Engineer: These are the two chains, each numbered straight along the sequence shown.
Target, the ribonuclease VapC from Saprospirales: MKRIVLDTNAYAALTKGEIAIKGVIENADQVILPVFVLAELLFGFKNGSQEQANTVLLDNFIQLPGVSVYHSTNETAQIYADLAFELKQIGKPTPSNDIWIAACAIETGSVIITYDRHFLNIAKARIWQELR
Starting binder, a nanobody: QVQLQESGGGLVQAGGSLRLSCAASGSVRSINVADWDRQAPGKQRELVATIFSDGSTNYADSVKGRFTISRDNAKNTVYLQMNSLKPEDTAVYYCNAVIFTRSGSTGDYWGQGTQVTVSS

Co-folded model of the target and the binder:
């Protein structure tokens, strides 16, 4: 795949050595961490006992060639509003961070790498084949 | 409706420069992400450069410091400035972009390519 967006649970699976995730990341030309995923990870590290070590590991990952954090734009906000409205209309309430992550992926033309089936309700999103 | 058209390819001697253009036409509201890819005969397509909506850029190691991606939103055009060209840069160069249309949809679009040939 040319470009992928990692959800929080996909990054967690990578740190646990999951082979499928490892292969997807290694074969991608670009790996995008939405700033909302970064926020969830940093919050989780503060709740755990290994904050400094986990922060260093994440910083090292972000420094890898082809890996970057996507900070979002006004276009992200427009896509978010459309997605949130559509999900509400079909009665599928979705956590706001998941909608932000999907908006980033749509904006950047990325495939979402996640284990969260909420993303399957978003018709415009391209979702990792293994989740399907 | 939306189309991408590359231009600016051609024959150039090693050490020379070329500027590629990729013009988006049709019902374009914005170009979100844009890529330049290249494919040499018998090789796999290579992602060369990317420019994102926030203006950030990314480059393949083989072109860092020699190539610059940029864009002009008023003209709906993406550029690739190629300096210090090498024979290894010989390829067909393709523009690829995610475009937000005026009707509110998004799509992934490709140009037909422009040939760059670098002679030694």
């Amino acid at each position: 795949m040319k470009r992928i967006v990692l959800d929080t649970n996909a990054y967690a699976a990578l740190t646990k050595g999951e082979i499928a995730i490892k292969g997807v990341i290694e074969n991608a030309d670009q790996v995008i961490l939405p700033v909302f995923v970064l926020a969830e990870l940093l919050f989780g590290f503060k709740n755990g006992s290994q904050e400094q070590a986990n922060t260093v590991l994440l910083d090292n990952f972000i420094q890898l060639p082809g890996v970057s954090v996507y900070h979002s734009t006004n276009e992200t906000a427009q896509i978010y509003a459309d997605l949130a409205f559509e999900l509400k209309q079909i009665g599928k309430p979705t956590p706001s961070n998941d909608i932000w992550i999907a908006a980033c992926a749509i904006e950047t033309g990325s495939v979402i790498i996640t284990y969260d089936r909420h993303f399957l309700n978003i018709a415009k999103a391209r979702i990792w084949q293994e989740l399907r | 409706q939306v189309q991408l058209q590359e231009s600016g390819g051609g024959l150039v001697q090693a050490g020379g420069s070329l500027r590629l253009s990729c013009a988006a036409s049709g019902s374009v509201r914005s170009i979100n992400v844009a890529d330049w890819d290249r494919q040499a005969p018998g090789k796999q397509r290579e992602l060369v450069a990317t420019i994102f909506s926030d203006g950030s850029t990314n480059y393949a190691d083989s072109v860092k410091g020699r190539f610059t991606i940029s864009r002009d939103n008023a003209k709906n055009t993406v550029y690739l400035q190629m300096n210090s060209l090498k024979p290894e840069d010989t390829a067909v160069y393709y523009c690829n972009a995610v475009i937000f249309t005026r009707s509110g949809s998004t799509g992934d679009y490709w140009g037909q390519g422009t040939q760059v040939t670098v002679s030694s």
Which part of the target does the binder face?

Analyst: It faces a mixed patch. The target's K2 and R3 bring positive charge, E75, D82 and E107 bring negative charge, and I32, Y70 and T108 offer surface for packing. In the starting model, the binder's F52 packs against R3, I32, Y70 and T108, while D35 forms salt bridges with K2 and R3. D37 also pairs with K2, L47 lies against K2, D29 and Q30, and T50 hydrogen-bonds to Q30. The structures are computed, and the binding changes are a structure prediction model's judgement of each variant's interface, so nothing here is measured.

Engineer: Take R29H first, in CDR1. What happens?

Analyst: The variant is predicted to bind more weakly, so the start remains the running best. R29 makes only slight contact with the target's E75 and Q78, and H29 has no steady contact at all. A likely reason is charge: arginine is reliably positive near acidic E75, whereas histidine is shorter and mostly neutral.

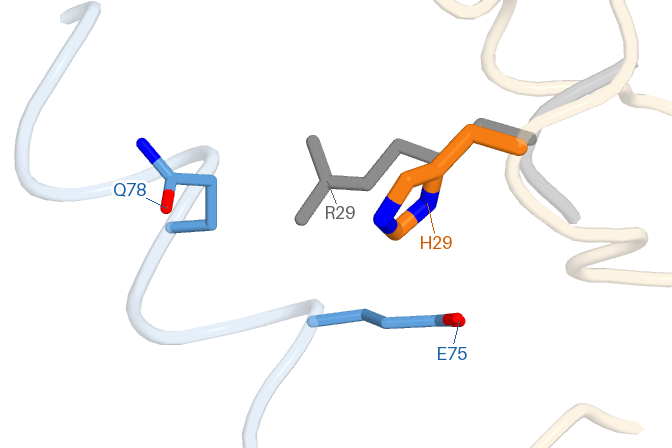
Close-up of R29H, with the old side chain gray, the new one orange and target residues E75 and Q78 blue. Here and below, any dashes link polar atoms that lie close in one sampled model; the text goes by what most predictions agree on, which may be fewer bonds.

Engineer: Next is F52P, in CDR2.

Analyst: This is expected to be a much weaker binder, and it is not carried forward. F52 packs against the target's R3, I32, Y70 and T108. With P52, the model no longer places this residue reliably, so there are no new contacts to interpret. Proline lacks the broad aromatic ring, which probably costs much of that packing.

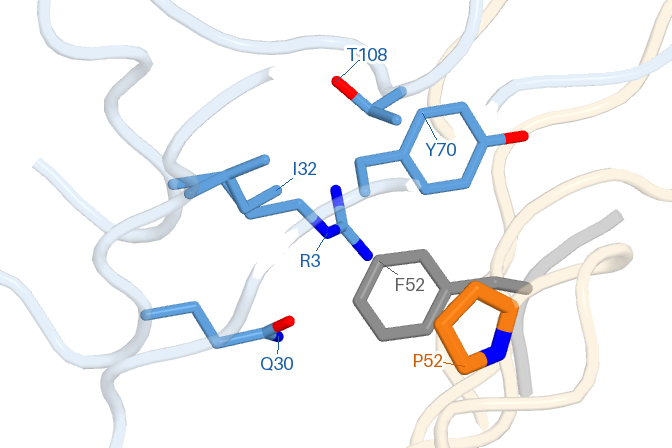
Close-up of F52P, with target residues R3, Q30, I32, Y70 and T108.

Engineer: What about F52L, which keeps the position greasy?

Analyst: It too is predicted to bind far more weakly, and the running best stays put. L52 still packs on the target's I32 and Y70 but loses R3 and T108. Nearby, S53 and D54 gain contacts with Y70 and H71, which evidently don't compensate, and L47 loses its packing on K2. The inference is that leucine is hydrophobic enough but too small to cover what phenylalanine covers.

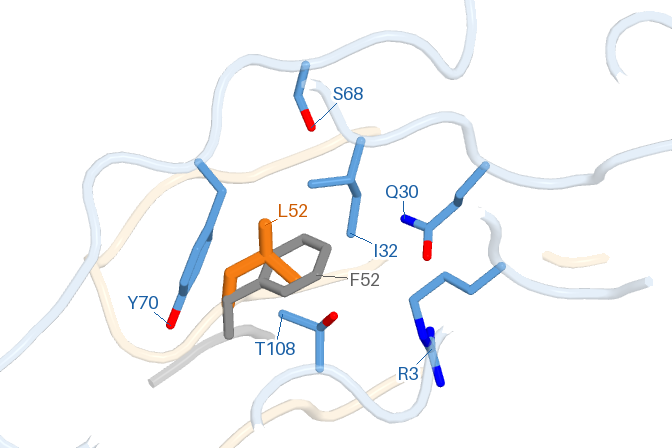
Close-up of F52L, with target residues R3, Q30, I32, S68, Y70 and T108.

Engineer: Now F100R, in CDR3.

Analyst: The variant is predicted to bind more tightly and becomes the running best. F100 only grazes the target's E75 and Q78, while R100 forms salt bridges with E75 and D82. The binder's N32 also gains packing on E75. Opposite charge is the natural explanation: a positive side chain suits this acidic stretch of helix better than an aromatic one making little contact.

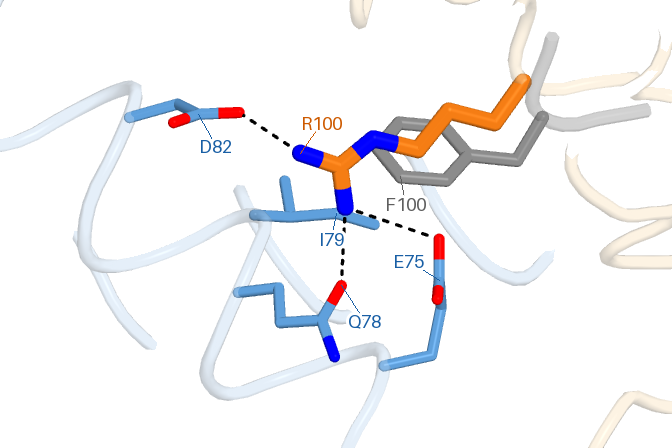
Close-up of F100R, with target residues E75, Q78, I79 and D82.

Engineer: Then V33K + N58Q, joining an edit in CDR1 to one in CDR2.

Analyst: Together they are expected to make a much weaker binder, so neither is kept. V33 packs on the target's T108, and N58 lies lightly against Q30. Neither replacement is placed reliably in the model. Lysine's long, charged side chain may fit poorly where valine packed, but the pair was not separated, so the blame can't be assigned.

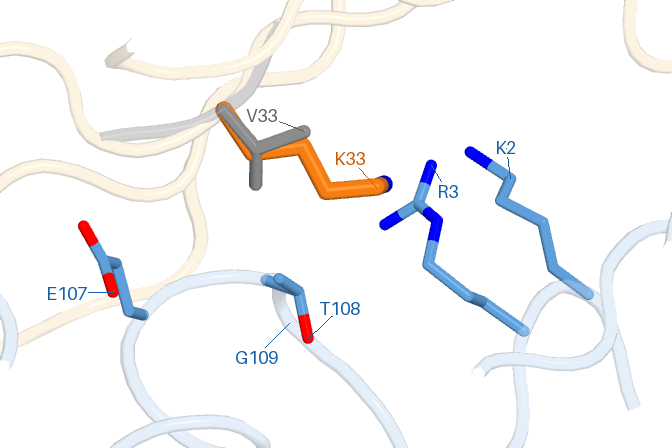
Close-up of V33K laid onto the earlier design's pose, with target residues K2, R3, E107, T108 and G109.

Engineer: How does D35N + R100G fare?

Analyst: Predicted binding drops sharply, and the running best is unchanged. D35 loses its salt bridges with the target's K2 and R3, leaving N35 in only light contact with M1, R3 and Q30. G100 has no side chain to pair with E75 and D82. The binder's R29 picks up a salt bridge with E75, but that doesn't rescue the variant. Lost charge pairing on both sides of the site probably matters, though the two edits can't be weighed separately.

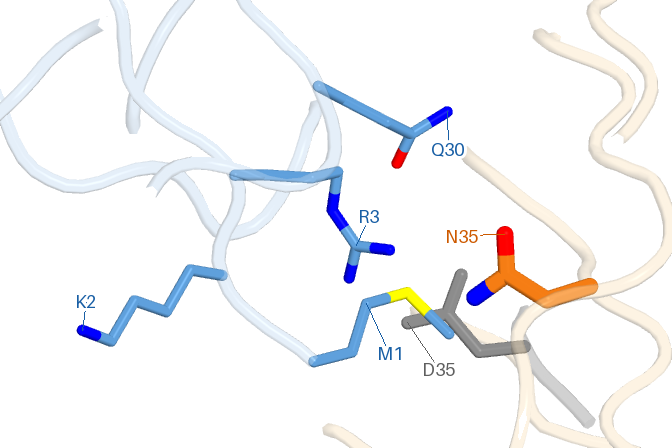
Close-up of D35N, with target residues M1, K2, R3 and Q30.

Engineer: And V33T + D54N?

Analyst: This variant is predicted to bind more tightly, and both edits are carried forward. T33 keeps the packing on the target's T108 and adds a hydrogen bond to the backbone of E107. N54 replaces D54's slight contact with Y70 and T73 by packing on Y70 and a hydrogen bond to the backbone of H71. Both new side chains are polar and uncharged, which plausibly suits bonding to backbone here, but how much each contributes is unknown.

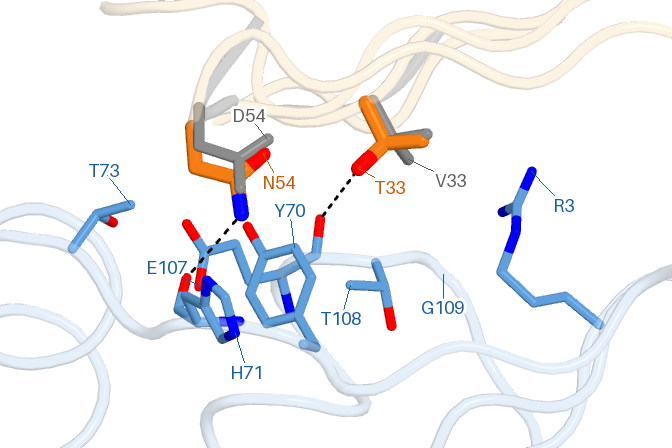
Close-up of V33T and D54N, with target residues R3, Y70, H71, T73, E107, T108 and G109.

Engineer: With those in place, does F52L look any different?

Analyst: It is still expected to be a weaker binder, though the drop is plain rather than large this time. The edit is left out. F52 packs on the target's R3, Y70 and T108 in this model, and L52 keeps only Y70. As before, the smaller, non-aromatic side chain seems to cover too little.

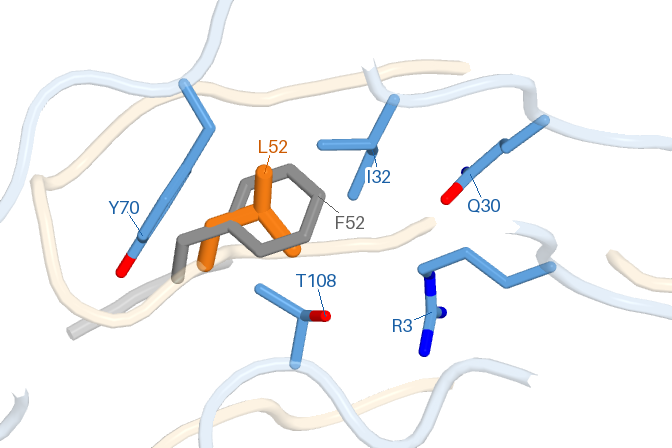
Close-up of F52L in the later background, with target residues R3, Q30, I32, Y70 and T108.

Engineer: T33N + D35T changes two CDR1 positions at once. What is the result?

Analyst: A far weaker binder is predicted, so the running best keeps T33 and D35. Those residues supply the hydrogen bond to the backbone of the target's E107, the packing on T108, and the salt bridges with K2 and R3. Neither N33 nor T35 is placed reliably. Threonine has no charge to offer K2 and R3, which is a probable part of the loss, but the share due to T33N stays open.

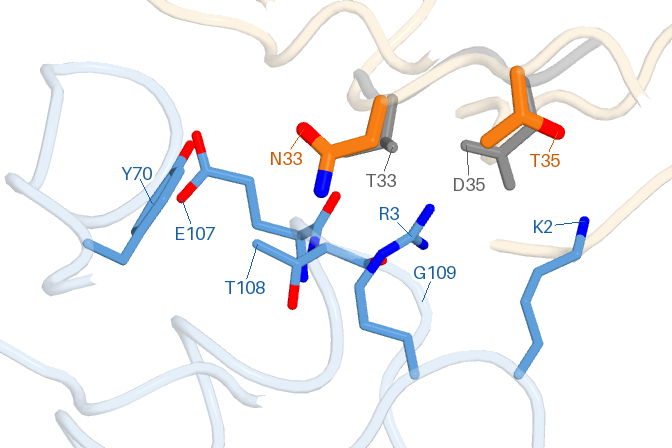
Close-up of T33N and D35T laid onto the earlier design's pose, with target residues K2, R3, Y70, E107, T108 and G109.

Engineer: Position 100 again, now as R100Y.

Analyst: The variant is predicted to bind more weakly and is dropped. In the running best, R100 packs on and hydrogen-bonds to the target's Q78 and forms a salt bridge with D82. Y100 still packs on Q78 and makes a hydrogen bond to D82, but it has no charge. Swapping a salt bridge for a neutral contact is the likely cost.

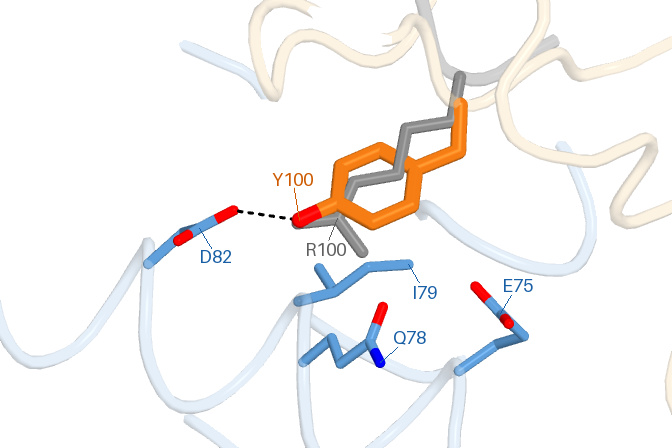
Close-up of R100Y, with target residues E75, Q78, I79 and D82.

Engineer: T33S is a small edit. Does it matter?

Analyst: Yes, it is expected to be a weaker binder, and T33 stays. S33 still packs on the target's T108 but loses the hydrogen bond to the backbone of E107. Serine also carries a hydroxyl, so polarity alone doesn't explain the lost bond, and the contacts don't say why it goes.

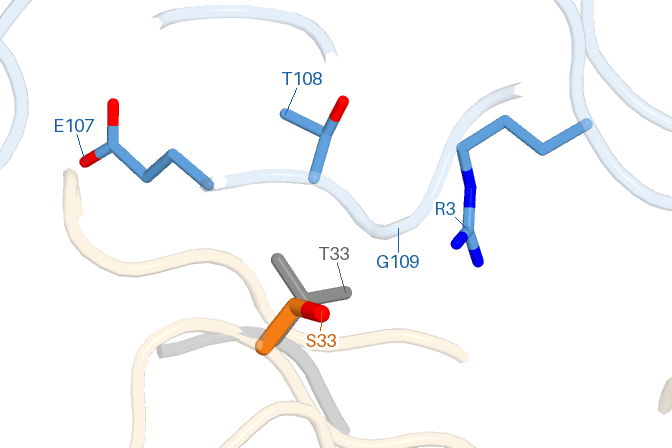
Close-up of T33S, with target residues R3, E107, T108 and G109.

Engineer: T50L, in CDR2?

Analyst: Here the predicted loss is large, and T50 is retained. T50 hydrogen-bonds to the target's R3 and Q30, whereas L50 can only pack on Q30. The binder's N58 gains a hydrogen bond to Q30, but D35 and L47 lose packing on K2, and L47 also leaves Q30. Leucine has no polar group to satisfy R3 and Q30, which probably accounts for part of the drop.

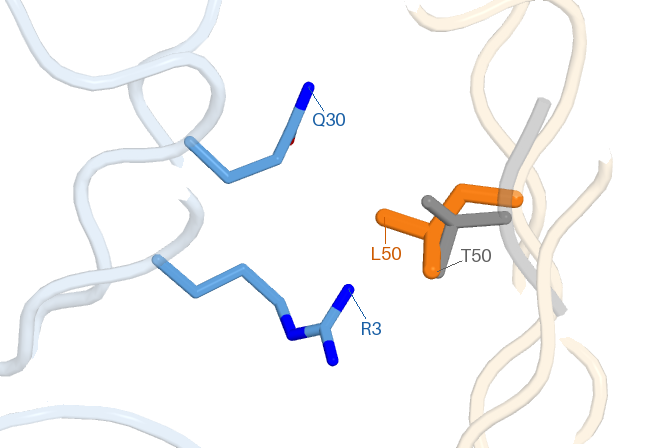
Close-up of T50L, with target residues R3 and Q30.

Engineer: Next, S30V in CDR1.

Analyst: It is predicted to bind more tightly and becomes the running best. S30 makes only faint contact with the target's E75, while V30 packs on it. The gain comes even though R100 loses its salt bridge with D82 in this model. Valine's larger, nonpolar side chain may simply fill the space beside E75 better than serine.

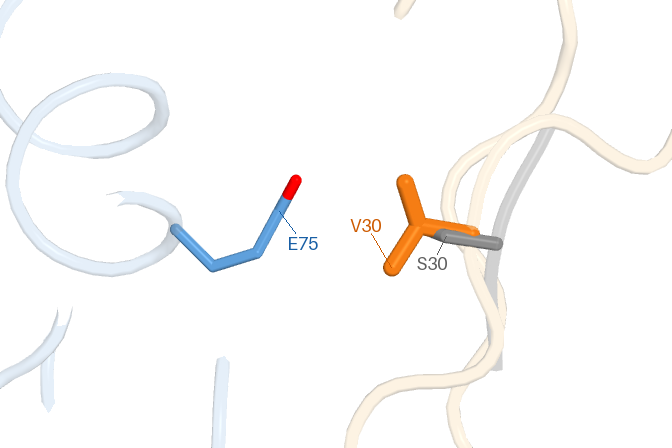
Close-up of S30V, with target residue E75.

Engineer: Could a bigger side chain help at 33, as in T33Y?

Analyst: No, this is expected to be a much weaker binder, and T33 remains. Y33 packs on the target's R3, T108 and G109 but gives up the hydrogen bond to the backbone of E107. The binder's N32 and S53 also lose their packing on E107. Tyrosine's bulk probably disturbs its neighbors, so touching more residues is no benefit.

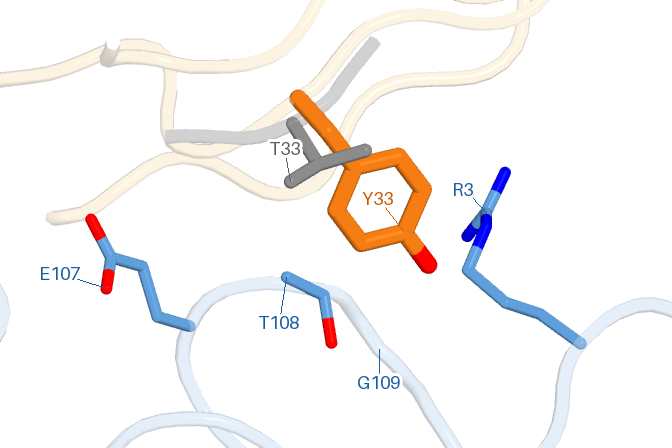
Close-up of T33Y, with target residues R3, E107, T108 and G109.

Engineer: And an aromatic at 54, with N54Y?

Analyst: The variant is predicted to bind more weakly, so N54 is kept. Y54 packs on the target's Y70, H71 and T73 and retains the hydrogen bond to the backbone of H71. Yet F52 loses R3 and S53 loses its packing on E107. The larger ring may gain local contact at its neighbors' expense.

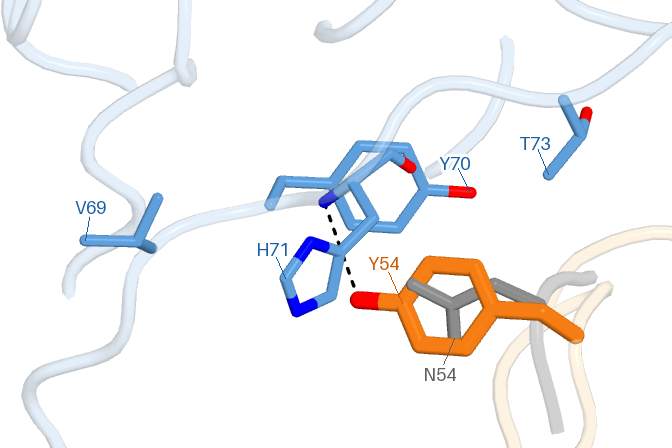
Close-up of N54Y, with target residues V69, Y70, H71 and T73.

Engineer: What does N58D do?

Analyst: Essentially nothing: predicted binding is level with the running best, which stays as it is. N58 packs on the target's Q30, and D58 hydrogen-bonds to it instead. Q30 is polar but uncharged, so it plausibly accepts either side chain.

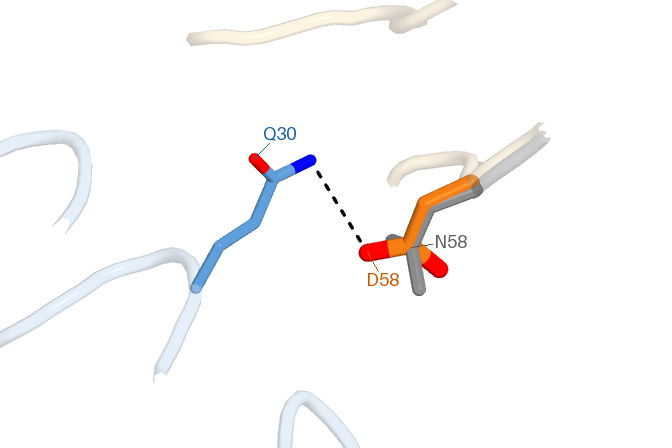
Close-up of N58D, with target residue Q30.

Engineer: Then F52S.

Analyst: It is predicted to bind far more weakly, and F52 stays. The phenylalanine packs on the target's R3, I32, Y70 and T108, while S52 has no reliable placement. A small, polar side chain is a poor substitute for a broad aromatic one, which likely explains much of the loss.

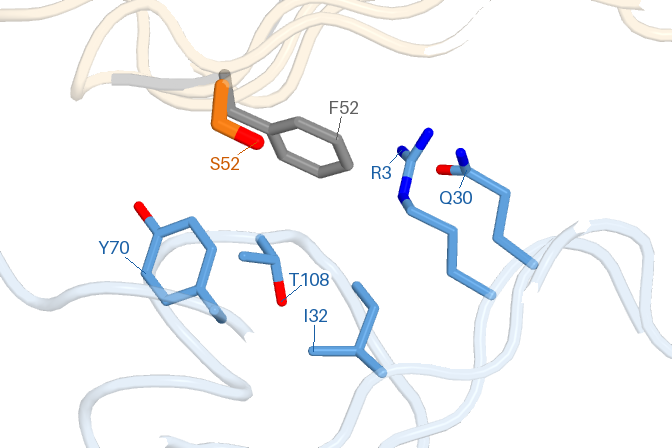
Close-up of F52S, with target residues R3, Q30, I32, Y70 and T108.

Engineer: So which design comes out on top?

Analyst: The overall best carries S30V, V33T, D54N and F100R, and it is predicted to bind far more tightly than the start.
Best design: QVQLQESGGGLVQAGGSLRLSCAASGSVRVINTADWDRQAPGKQRELVATIFSNGSTNYADSVKGRFTISRDNAKNTVYLQMNSLKPEDTAVYYCNAVIRTRSGSTGDYWGQGTQVTVSS

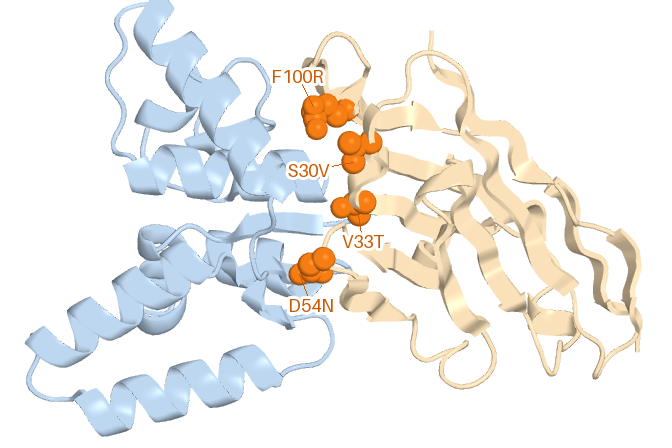
The whole final complex, with the target pale blue, the binder pale orange and the side chains that differ from the start shown as orange spheres.

Engineer: What does this target want from a binder?

Analyst: The predictions favor a large aromatic at 52, packed against the target's R3, I32, Y70 and T108; leucine, proline and serine all fall short there. They favor an acid at 35 facing K2 and R3, although both variants that removed it carried a second edit. At 50, threonine's hydrogen bonds to R3 and Q30 look worth keeping, and leucine should be avoided.

Position 33 favors threonine, which is small enough to pack on T108 and can bond to the backbone of E107. Serine and tyrosine do worse there, while lysine and asparagine appear only in failed pairs. Near the acidic helix, arginine at 100 is favored over phenylalanine and tyrosine, and valine at 30 over serine. Asparagine at 54 beats tyrosine, but its advantage over aspartate was seen only alongside V33T. Position 58 tolerates asparagine or aspartate.

The broader lesson is to match charge at both ends of the site, keep the aromatic packing in the middle, and distrust extra bulk that pulls neighbors away. Whether any of these designs really binds is still unknown.